The target is an ANTAR domain-containing protein from Streptomyces.

Target sequence: MDRTVTTHGERQEWWKLTVELSGPDAAAGRELAELRAENEKLRRTAAGRMVIERALGMVSALVPCTGRRARTLLVDVAQHCDVSLRVVAAALVAGGEGEALPDGMRHELSRALRRFHATERH

Starting nanobody, numbered sequentially along its chain: EVQLVESGGGLVQPGGSLTLSCAASGFTFRIYNDAWYRQAPGKKRELVAGIYLWGTIVYMDSVKGRFTISRDNAKNSVYLQMNSLRAEDTAVYYCARIELFGGGTRSTEHWGQGTLVTVSS

Here is the predicted structure of the unmutated complex.
Amino acid sequence: MDRTVTTHGERQEWWKLTVELSGPDAAAGRELAELRAENEKLRRTAAGRMVIERALGMVSALVPCTGRRARTLLVDVAQHCDVSLRVVAAALVAGGEGEALPDGMRHELSRALRRFHATERH
Amino acid sequence: EVQLVESGGGLVQPGGSLTLSCAASGFTFRIYNDAWYRQAPGKKRELVAGIYLWGTIVYMDSVKGRFTISRDNAKNSVYLQMNSLRAEDTAVYYCARIELFGGGTRSTEHWGQGTLVTVSS
């Protein structure tokens, strides 16, 4: 009597396990590398957001203004200095720890603050 | 216990000069702005000059070139040198300090009592 019918289904499951065992090290290696790359990207993005939020908080507290106005001030400085918002934010946060601003950035911040205070007079 | 005490106000003729001083005491935090504000009768208080935490200095347009703000950290004092004074500079001048603390999440404003500057013939 033929026993081949039962073994066909088991061979499908058996070869699937074999294929998984044949390839798992390579597939796992690629997935681990992709996860590490994505994790690093997410960490860089979060760090950038954190320093910007700190700088906005400092500006809002030291220059009584809303967060939106504080962001506008920092963006203005970044544009005139031809640097990213993150670079301006990092410099302002470092200034709270005693680091001097770059001279060009200090100049542009002074100009931006002057415009801000001129608007308050109205 | 913290104090800002202004001095140096008075009566001066147009074109004259005055130096305002602000002595700070009792402050323990290192993260702060210093500024001079003024208020003429019937007008809003306005920023005259400021020294921000980052070393940036700001002047209102009408005083730029005539007034100079400076700070002496050893004496914990802030100064406003006022030259070429005009009648419109007549006001009560206030020293102000904004401190940050709690890792930069909280602030406190401190004000002096004010010193009167009168520019009149």
């Amino acid at each position: 009597m033929d026993r081949t019918v039962t073994t066909h289904g088991e061979r499908q499951e058996w070869w699937k396990l074999t294929v998984e065992l044949s390839g798992p090290d390579a597939a796992a290696g690629r997935e681990l590398a992709e996860l590490r790359a994505e994790n690093e990207k997410l960490r860089r993005t979060a760090a950038g957001r954190m320093v910007i939020e700190r700088a906005l908080g400092m500006v809002s507290a030291l220059v009584p203004c809303t967060g939106r106005r504080a962001r506008t001030l920092l963006v203005d400085v970044a544009q005139h200095c031809d640097v990213s918002l993150r670079v301006v934010a990092a410099a302002l946060v470092a200034g709270g720890e005693g680091e001097a601003l770059p001279d060009g950035m200090r100049h542009e911040l002074s100009r931006a603050l002057r415009r801000f205070h001129a608007t308050e007079r109205h | 216990e913290v104090q800002l005490v202004e001095s140096g106000g008075g009566l001066v003729q147009p074109g004259g000069s005055l130096t305002l001083s602000c002595a700070a005491s009792g402050f323990t935090f290192r993260i702060y702005n210093d500024a001079w504000y003024r208020q003429a009768p019937g007008k809003k208080r306005e920023l005259v000059a400021g020294i921000y935490l980052w070393g940036t200095i700001v002047y209102m347009d009408s005083v730029k070139g005539r007034f100079t703000i400076s700070r002496d950290n050893a004496k914990n004092s802030v100064y406003l040198q006022m030259n070429s004074l005009r009648a419109e500079d007549t006001a009560v001048y206030y020293c102000a300090r904004i401190e940050l603390f709690g890792g930069g999440t909280r602030s406190t404003e401190h004000w002096g009592q004010g010193t009167l500057v009168t520019v009149s013939s």

All structures and effects described here come from comparing computed models, not from measurements.

The first mutant carries R30->N in CDR1 and G55->N in CDR2. In the starting nanobody, R30 grazes target E97 and G55 grazes target R106. Think of the pair as a predicted downgrade to binding. The mutant cannot be placed reliably, but lost attraction to E97 or crowding at position 55 could be responsible. The starting design remains the template, meaning the best design so far, on which the next mutant is built.

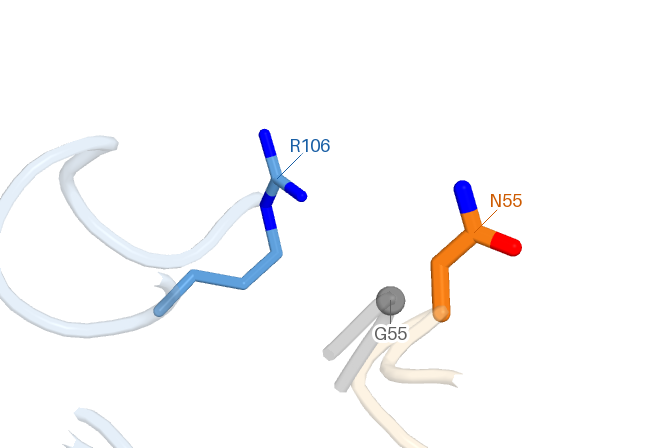
G55->N beside target R106, with the old side chain in gray, the new one in orange and the target in blue. The close-ups each come from a single predicted structure, whose polar contacts are dashed; the text counts only contacts that most of the models share.

Next come G55->Y and Y59->W, both in CDR2. G55 lies just within reach of target R106, while Y59 has no regular partner. If these mutations are introduced, the predicted verdict for binding is severe impairment. No dependable complex emerges. Glycine permits tight turns in little space, which may matter at position 55, although neither mutant changes it alone.

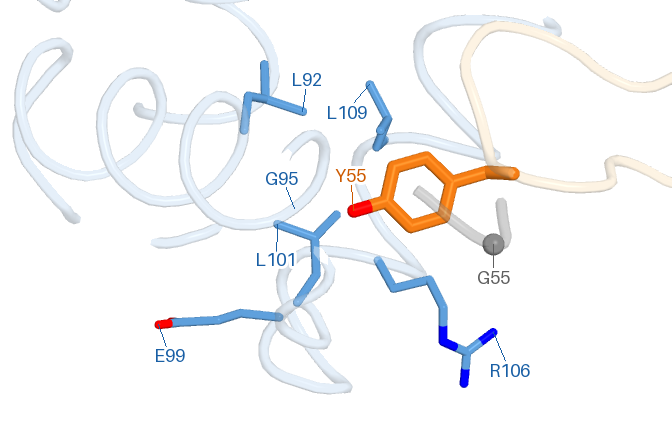
G55->Y among target L92, G95, E99, L101, R106 and L109.

N33->T alters a CDR1 residue that rests against target L62 and hydrogen-bonds to its backbone. The computed binding call is about unchanged, and the template keeps N33. Threonine only brushes L62, and binder L100 leaves target A61, but the backbone of binder G103 gains a hydrogen bond to target R54. The gain may offset the losses.

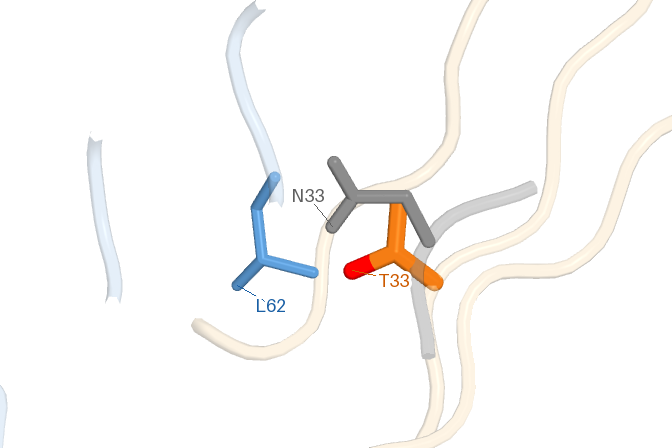
N33->T next to target L62.

R30->D reverses the charge of the CDR1 residue that lightly touches target E97. In its presence, predicted binding appears greatly diminished. There are no trustworthy new contacts to inspect, but aspartate plausibly repels the glutamate. That reading fits the milder loss in the mutant containing neutral N30.

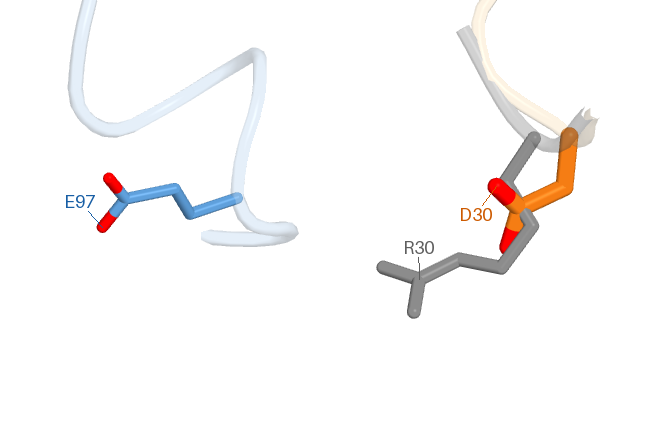
R30->D near target E97, overlaid on the template's pose.

In CDR3, I98->Y replaces a residue touching target L62 and P64, and L100->R replaces one touching target M58, A61 and L62. Bottom line on the pair: improved predicted binding, and both mutations enter the template. Y98 lies against target A61 and L62, while R100 has no consistent partner.

The nanobody also shifts. Its N33 trades target L62 for a hydrogen bond to the backbone of M58, and its Y37 bonds to the backbone of target L62. Binder Y52 leaves target V63 and bonds to the backbone of V59. This reseating may explain the gain, which cannot be assigned to either mutation alone.

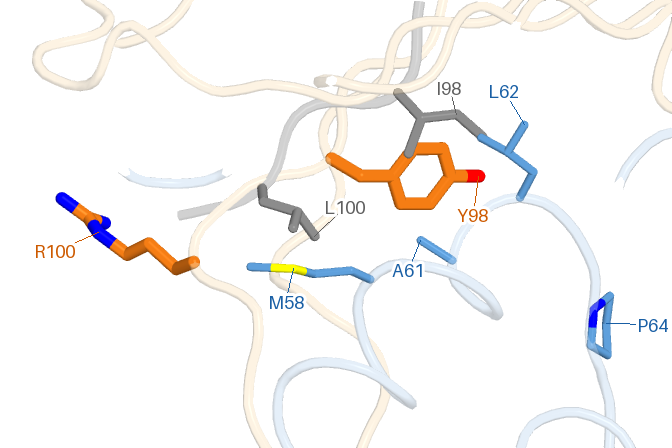
I98->Y and L100->R with target M58, A61, L62 and P64.

F101->Y and R106->V also fall in CDR3. Binder F101 covers target G57 and M58, whereas the binder's own R106 makes no lasting contact. Think of this combination as a large downgrade to modelled binding. With no reliable placement, the cause is unclear: the added hydroxyl might fit poorly, or valine might reshape the loop.

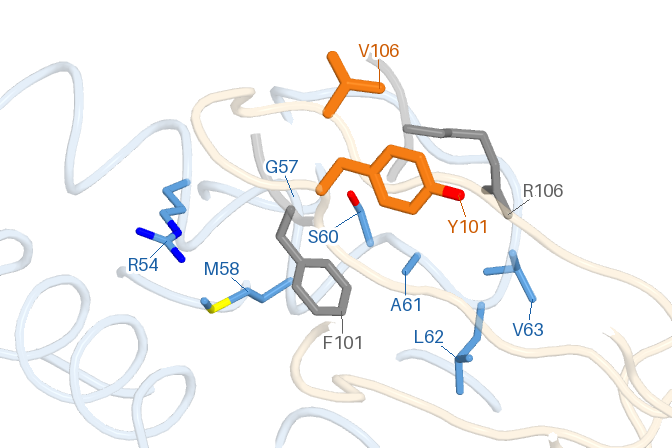
F101->Y and R106->V laid onto the template's pose, near target R54, G57, M58, A61 and L62.

A35->M enlarges a CDR1 residue that skims target L62, and V58->W enlarges a CDR2 residue nestled against target L113, R114 and H117. If both are introduced, the expected verdict for binding is heavy impairment. The bound arrangement is uncertain, but either site may lack room for so much extra bulk.

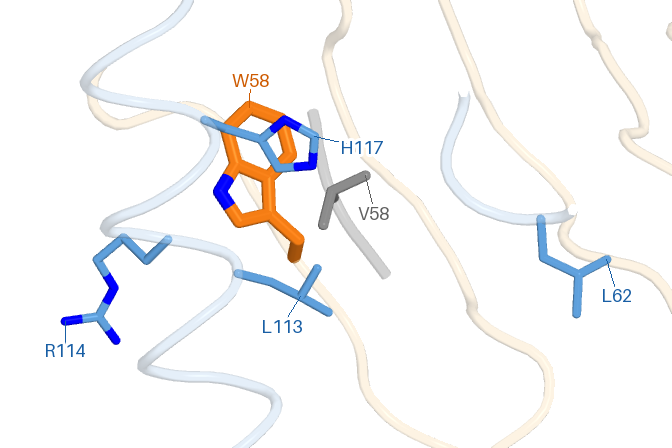
V58->W with target L62, L113, R114 and H117.

The next mutant combines N33->D with L53->V. Binder N33 hydrogen-bonds to the backbone of target M58, and L53 in CDR2 contacts target M58, G95 and G96. The computed binding call is much weakened relative to the template, and no clear pose results. Aspartate lacks asparagine's hydrogen-bond donor and valine has less reach than leucine, so either could undo a useful contact.

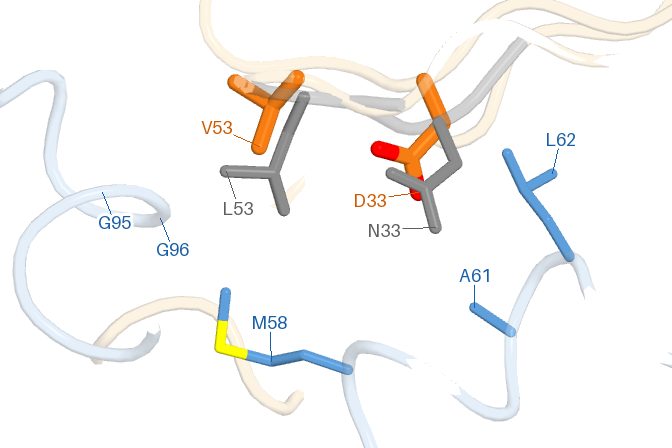
N33->D and L53->V with target M58, A61, L62, G95 and G96.

Now take F29->Y in CDR1 with T56->V in CDR2. F29 has no steady hold on the target, while T56 touches target S110 and L113 and hydrogen-bonds to S110. In the presence of both mutations, modelled binding appears sharply diminished. The new contacts are unresolved. Valine resembles threonine in shape but lacks its hydroxyl, making the bond to S110 a likely casualty, though Y29 could also disturb its own loop.

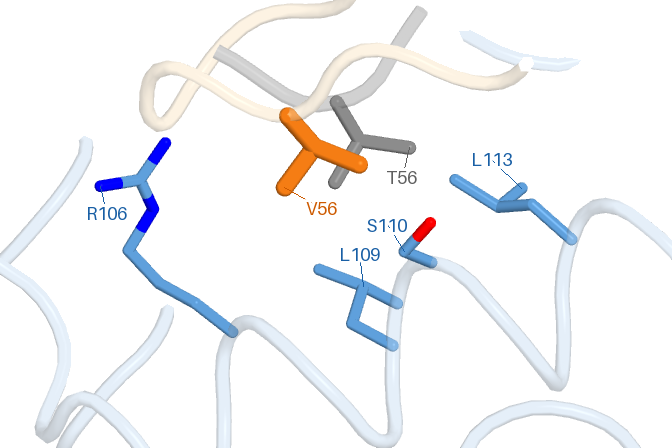
T56->V beside target R106, L109, S110 and L113.

N33->Y and W54->V are made together. N33 bonds to the backbone of target M58, and W54 in CDR2 sits among target M58, V59, L92, L101, L109 and L113. Bottom line on this mutant: far poorer predicted binding. It finds no convincing position on the target. Valine probably cannot fill the hydrophobic pocket that tryptophan occupies, and tyrosine may be too large for position 33.

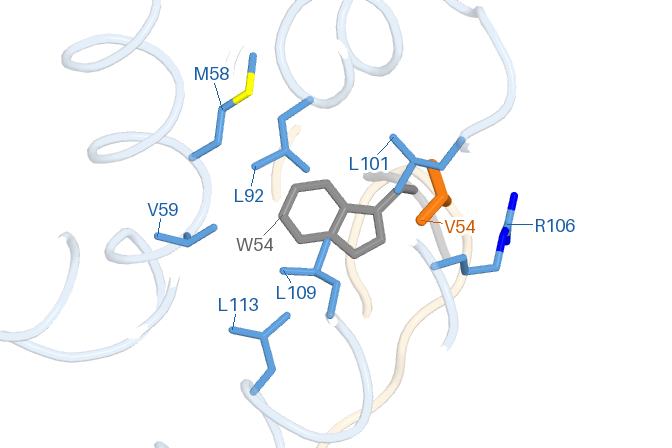
W54->V superimposed on the template's pose, among target M58, V59, L92, L101, L109 and L113.

Y52->R and Y98->R exchange aromatic rings for positive charges. Y52 in CDR2 lies against target V59, L62 and L113, hydrogen-bonding to H117 and the V59 backbone, while Y98 touches target A61 and L62. Think of the exchange as a major downgrade to predicted binding. The pose is undetermined, but burying charge against this largely nonpolar surface is probably costly.

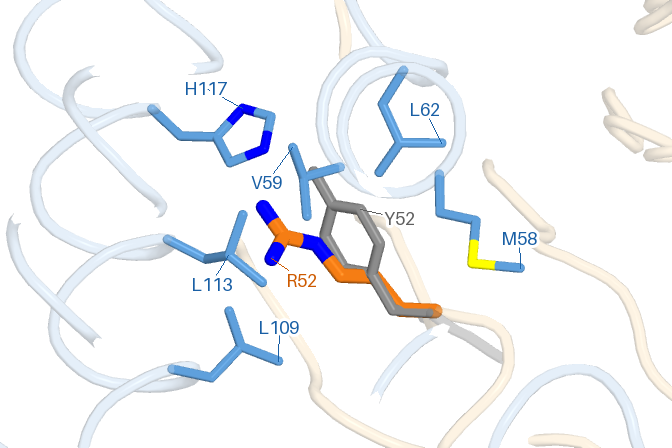
Y52->R set onto the template's pose, with target V59, L62, L113 and H117.

Y52->L removes the same ring from among target V59, L62, L113 and H117, while F101->Q replaces the residue lying over target G57 and M58. If the two are introduced, the computed verdict for binding is strong impairment. No credible complex is available to examine. Leucine is hydrophobic but cannot make tyrosine's hydrogen bonds, so nonpolar character may not suffice at position 52. The glutamine could contribute too.

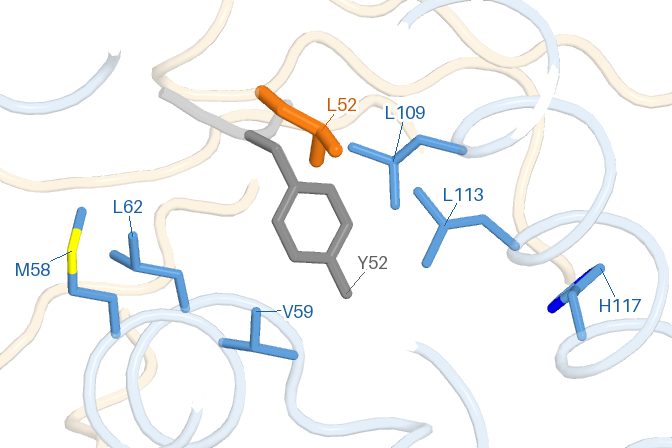
Y52->L with target M58, V59, L62, L109, L113 and H117.

W54->A and V58->N both alter CDR2. W54 occupies the pocket that includes target L92, L101 and L109, and V58 meets target L113, R114 and H117. The predicted binding call is greatly weakened relative to the template. The mutant has no well-defined pose, but alanine would presumably leave the pocket empty, and asparagine would make a nonpolar contact polar. Both mutants that shrink W54 fare badly, although each carries a second mutation.

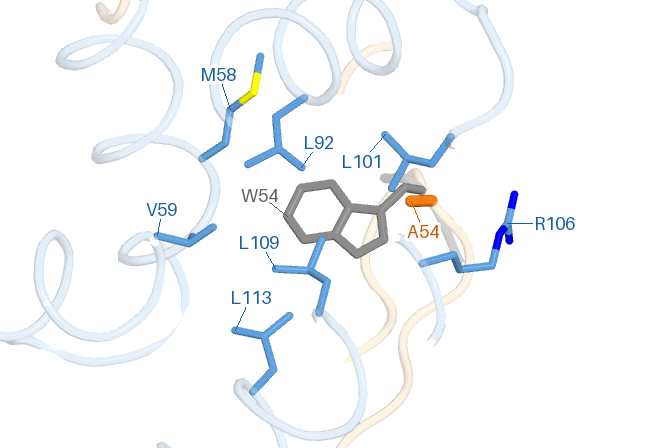
W54->A overlaid on the template's pose, among target M58, V59, L92, L101, L109 and L113.

Back in CDR3, consider G104->L and R106->Y. Binder G104 just reaches target E53, and binder R106 has no stable partner. In the presence of these mutations, computed binding appears much diminished. The mutant cannot be positioned with confidence, and the sparse original contacts do not explain the loss. Both mutants that replace binder R106 rank poorly, hinting at a role in loop shape.

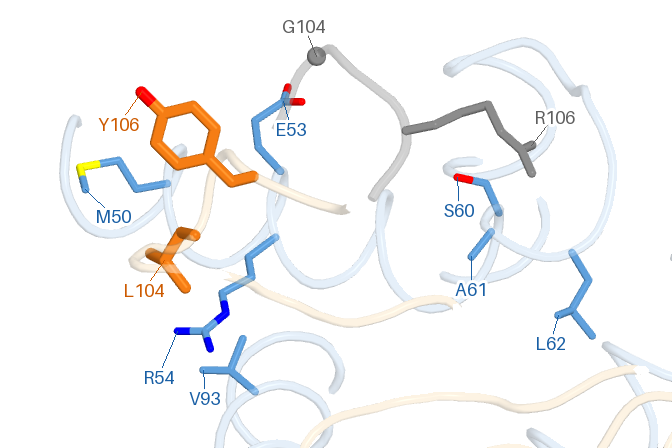
G104->L and R106->Y laid onto the template's pose, near target M50, E53, R54, S60, A61 and L62.

I31->R changes a CDR1 residue resting on target G96, and F101->M changes the CDR3 residue over target G57 and M58. Bottom line on these two: improved modelled binding, and both pass into the template. R31 keeps the G96 contact, reaches target G98 and hydrogen-bonds to its backbone, while M101 makes no persistent contact.

Elsewhere, binder W54 gains a hydrogen bond to the backbone of target L92, and binder T105 meets target R54. Binder N33 loses its bond to target M58, and binder D61 loses its salt bridge and packing with target R121. Arginine's long, hydrogen-donating side chain seems suited to the target loop, but its effect is not separated from that of M101.

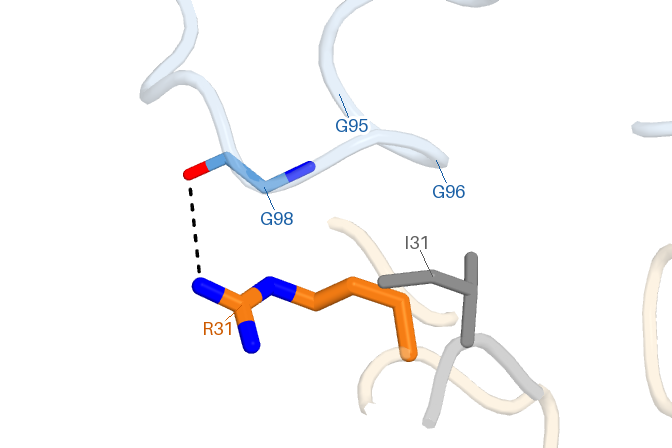
I31->R beside target G95, G96 and G98.

G50->A and Y52->H lie close together in CDR2. G50 grazes target L62, while Y52 contacts target V59, L62, L113 and H117, bonding to H117 and the V59 backbone. If this pair is introduced, the expected verdict for binding is severe impairment. The resulting geometry is uncertain. Histidine may be too short to reproduce tyrosine's bonds, and alanine's methyl group may crowd L62.

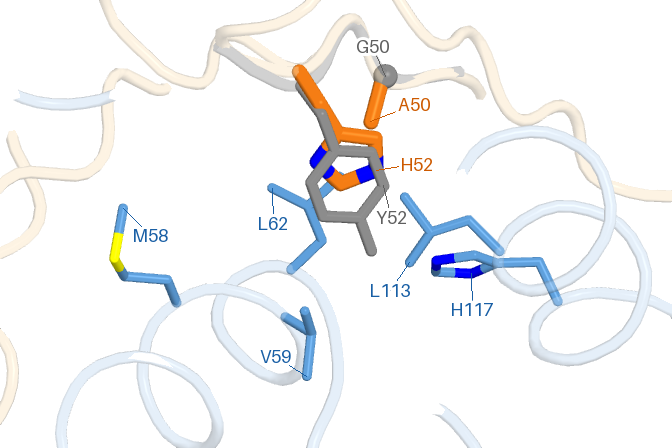
G50->A and Y52->H superimposed on the template's pose, with target M58, V59, L62, L113 and H117.

Y98->I restores the starting residue at a CDR3 position where tyrosine now leans on target L62. If it is introduced, the predicted verdict for binding is improvement, and the mutant becomes the template. I98 sits against target A61 and framework L47 gains contact with target L62, although binder T105 leaves target R54. The smaller side chain may let the nanobody settle better. The earlier gain from I98->Y with L100->R may therefore owe more to the arginine, though the template has changed in between.

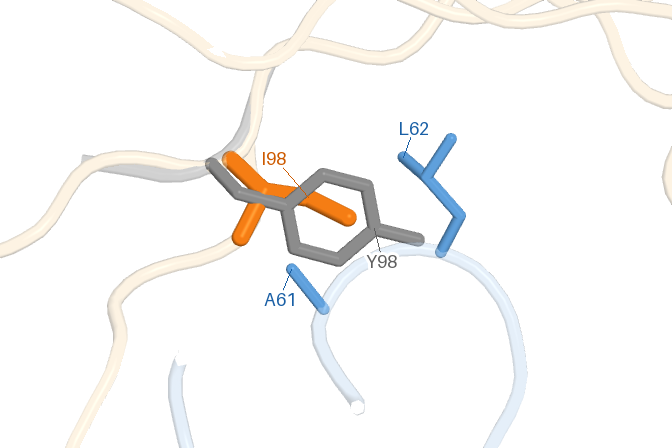
Y98->I next to target A61 and L62.

This last template ranks highest in the series, with predicted binding far better than the start and a confidently modelled interface. It differs from the start by I31->R, L100->R and F101->M.

Final sequence: EVQLVESGGGLVQPGGSLTLSCAASGFTFRRYNDAWYRQAPGKKRELVAGIYLWGTIVYMDSVKGRFTISRDNAKNSVYLQMNSLRAEDTAVYYCARIERMGGGTRSTEHWGQGTLVTVSS

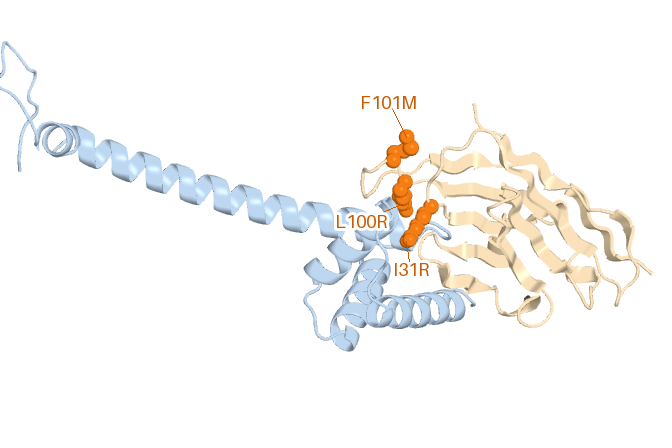
The whole final complex, with the target in pale blue, the binder in pale orange and side chains that differ from the start as orange spheres.

Against this target, the predictions favor a hydrophobic CDR2 core with well-placed hydrogen bonds. Tryptophan at binder position 54 fills the pocket around target V59, L92, L101 and L109 and bonds to the L92 backbone. Tyrosine at 52 lies against target L62 and L113 and bonds to H117. Around them, the favored binder has leucine at 53, threonine at 56 to bond with target S110, and a compact valine at 58 against target L113, R114 and H117.

Beyond that core, the predictions favor long side chains that donate hydrogen bonds to the target's backbone. In the final model, binder R31 bonds to target G98 and E99, and binder R100 bonds to target G57 while lying along M58 and A61. Binder N33 and I98 cover target A61, and framework Y37 and L47 hold target L62.

The predictions disfavor a negative charge at binder position 30, near target E97. With less certainty, because the mutations come in pairs, they also argue against shrinking W54, replacing Y52, removing the T56 hydroxyl, replacing binder R106, or adding bulk at binder positions 35, 50, 55, 58 and 104.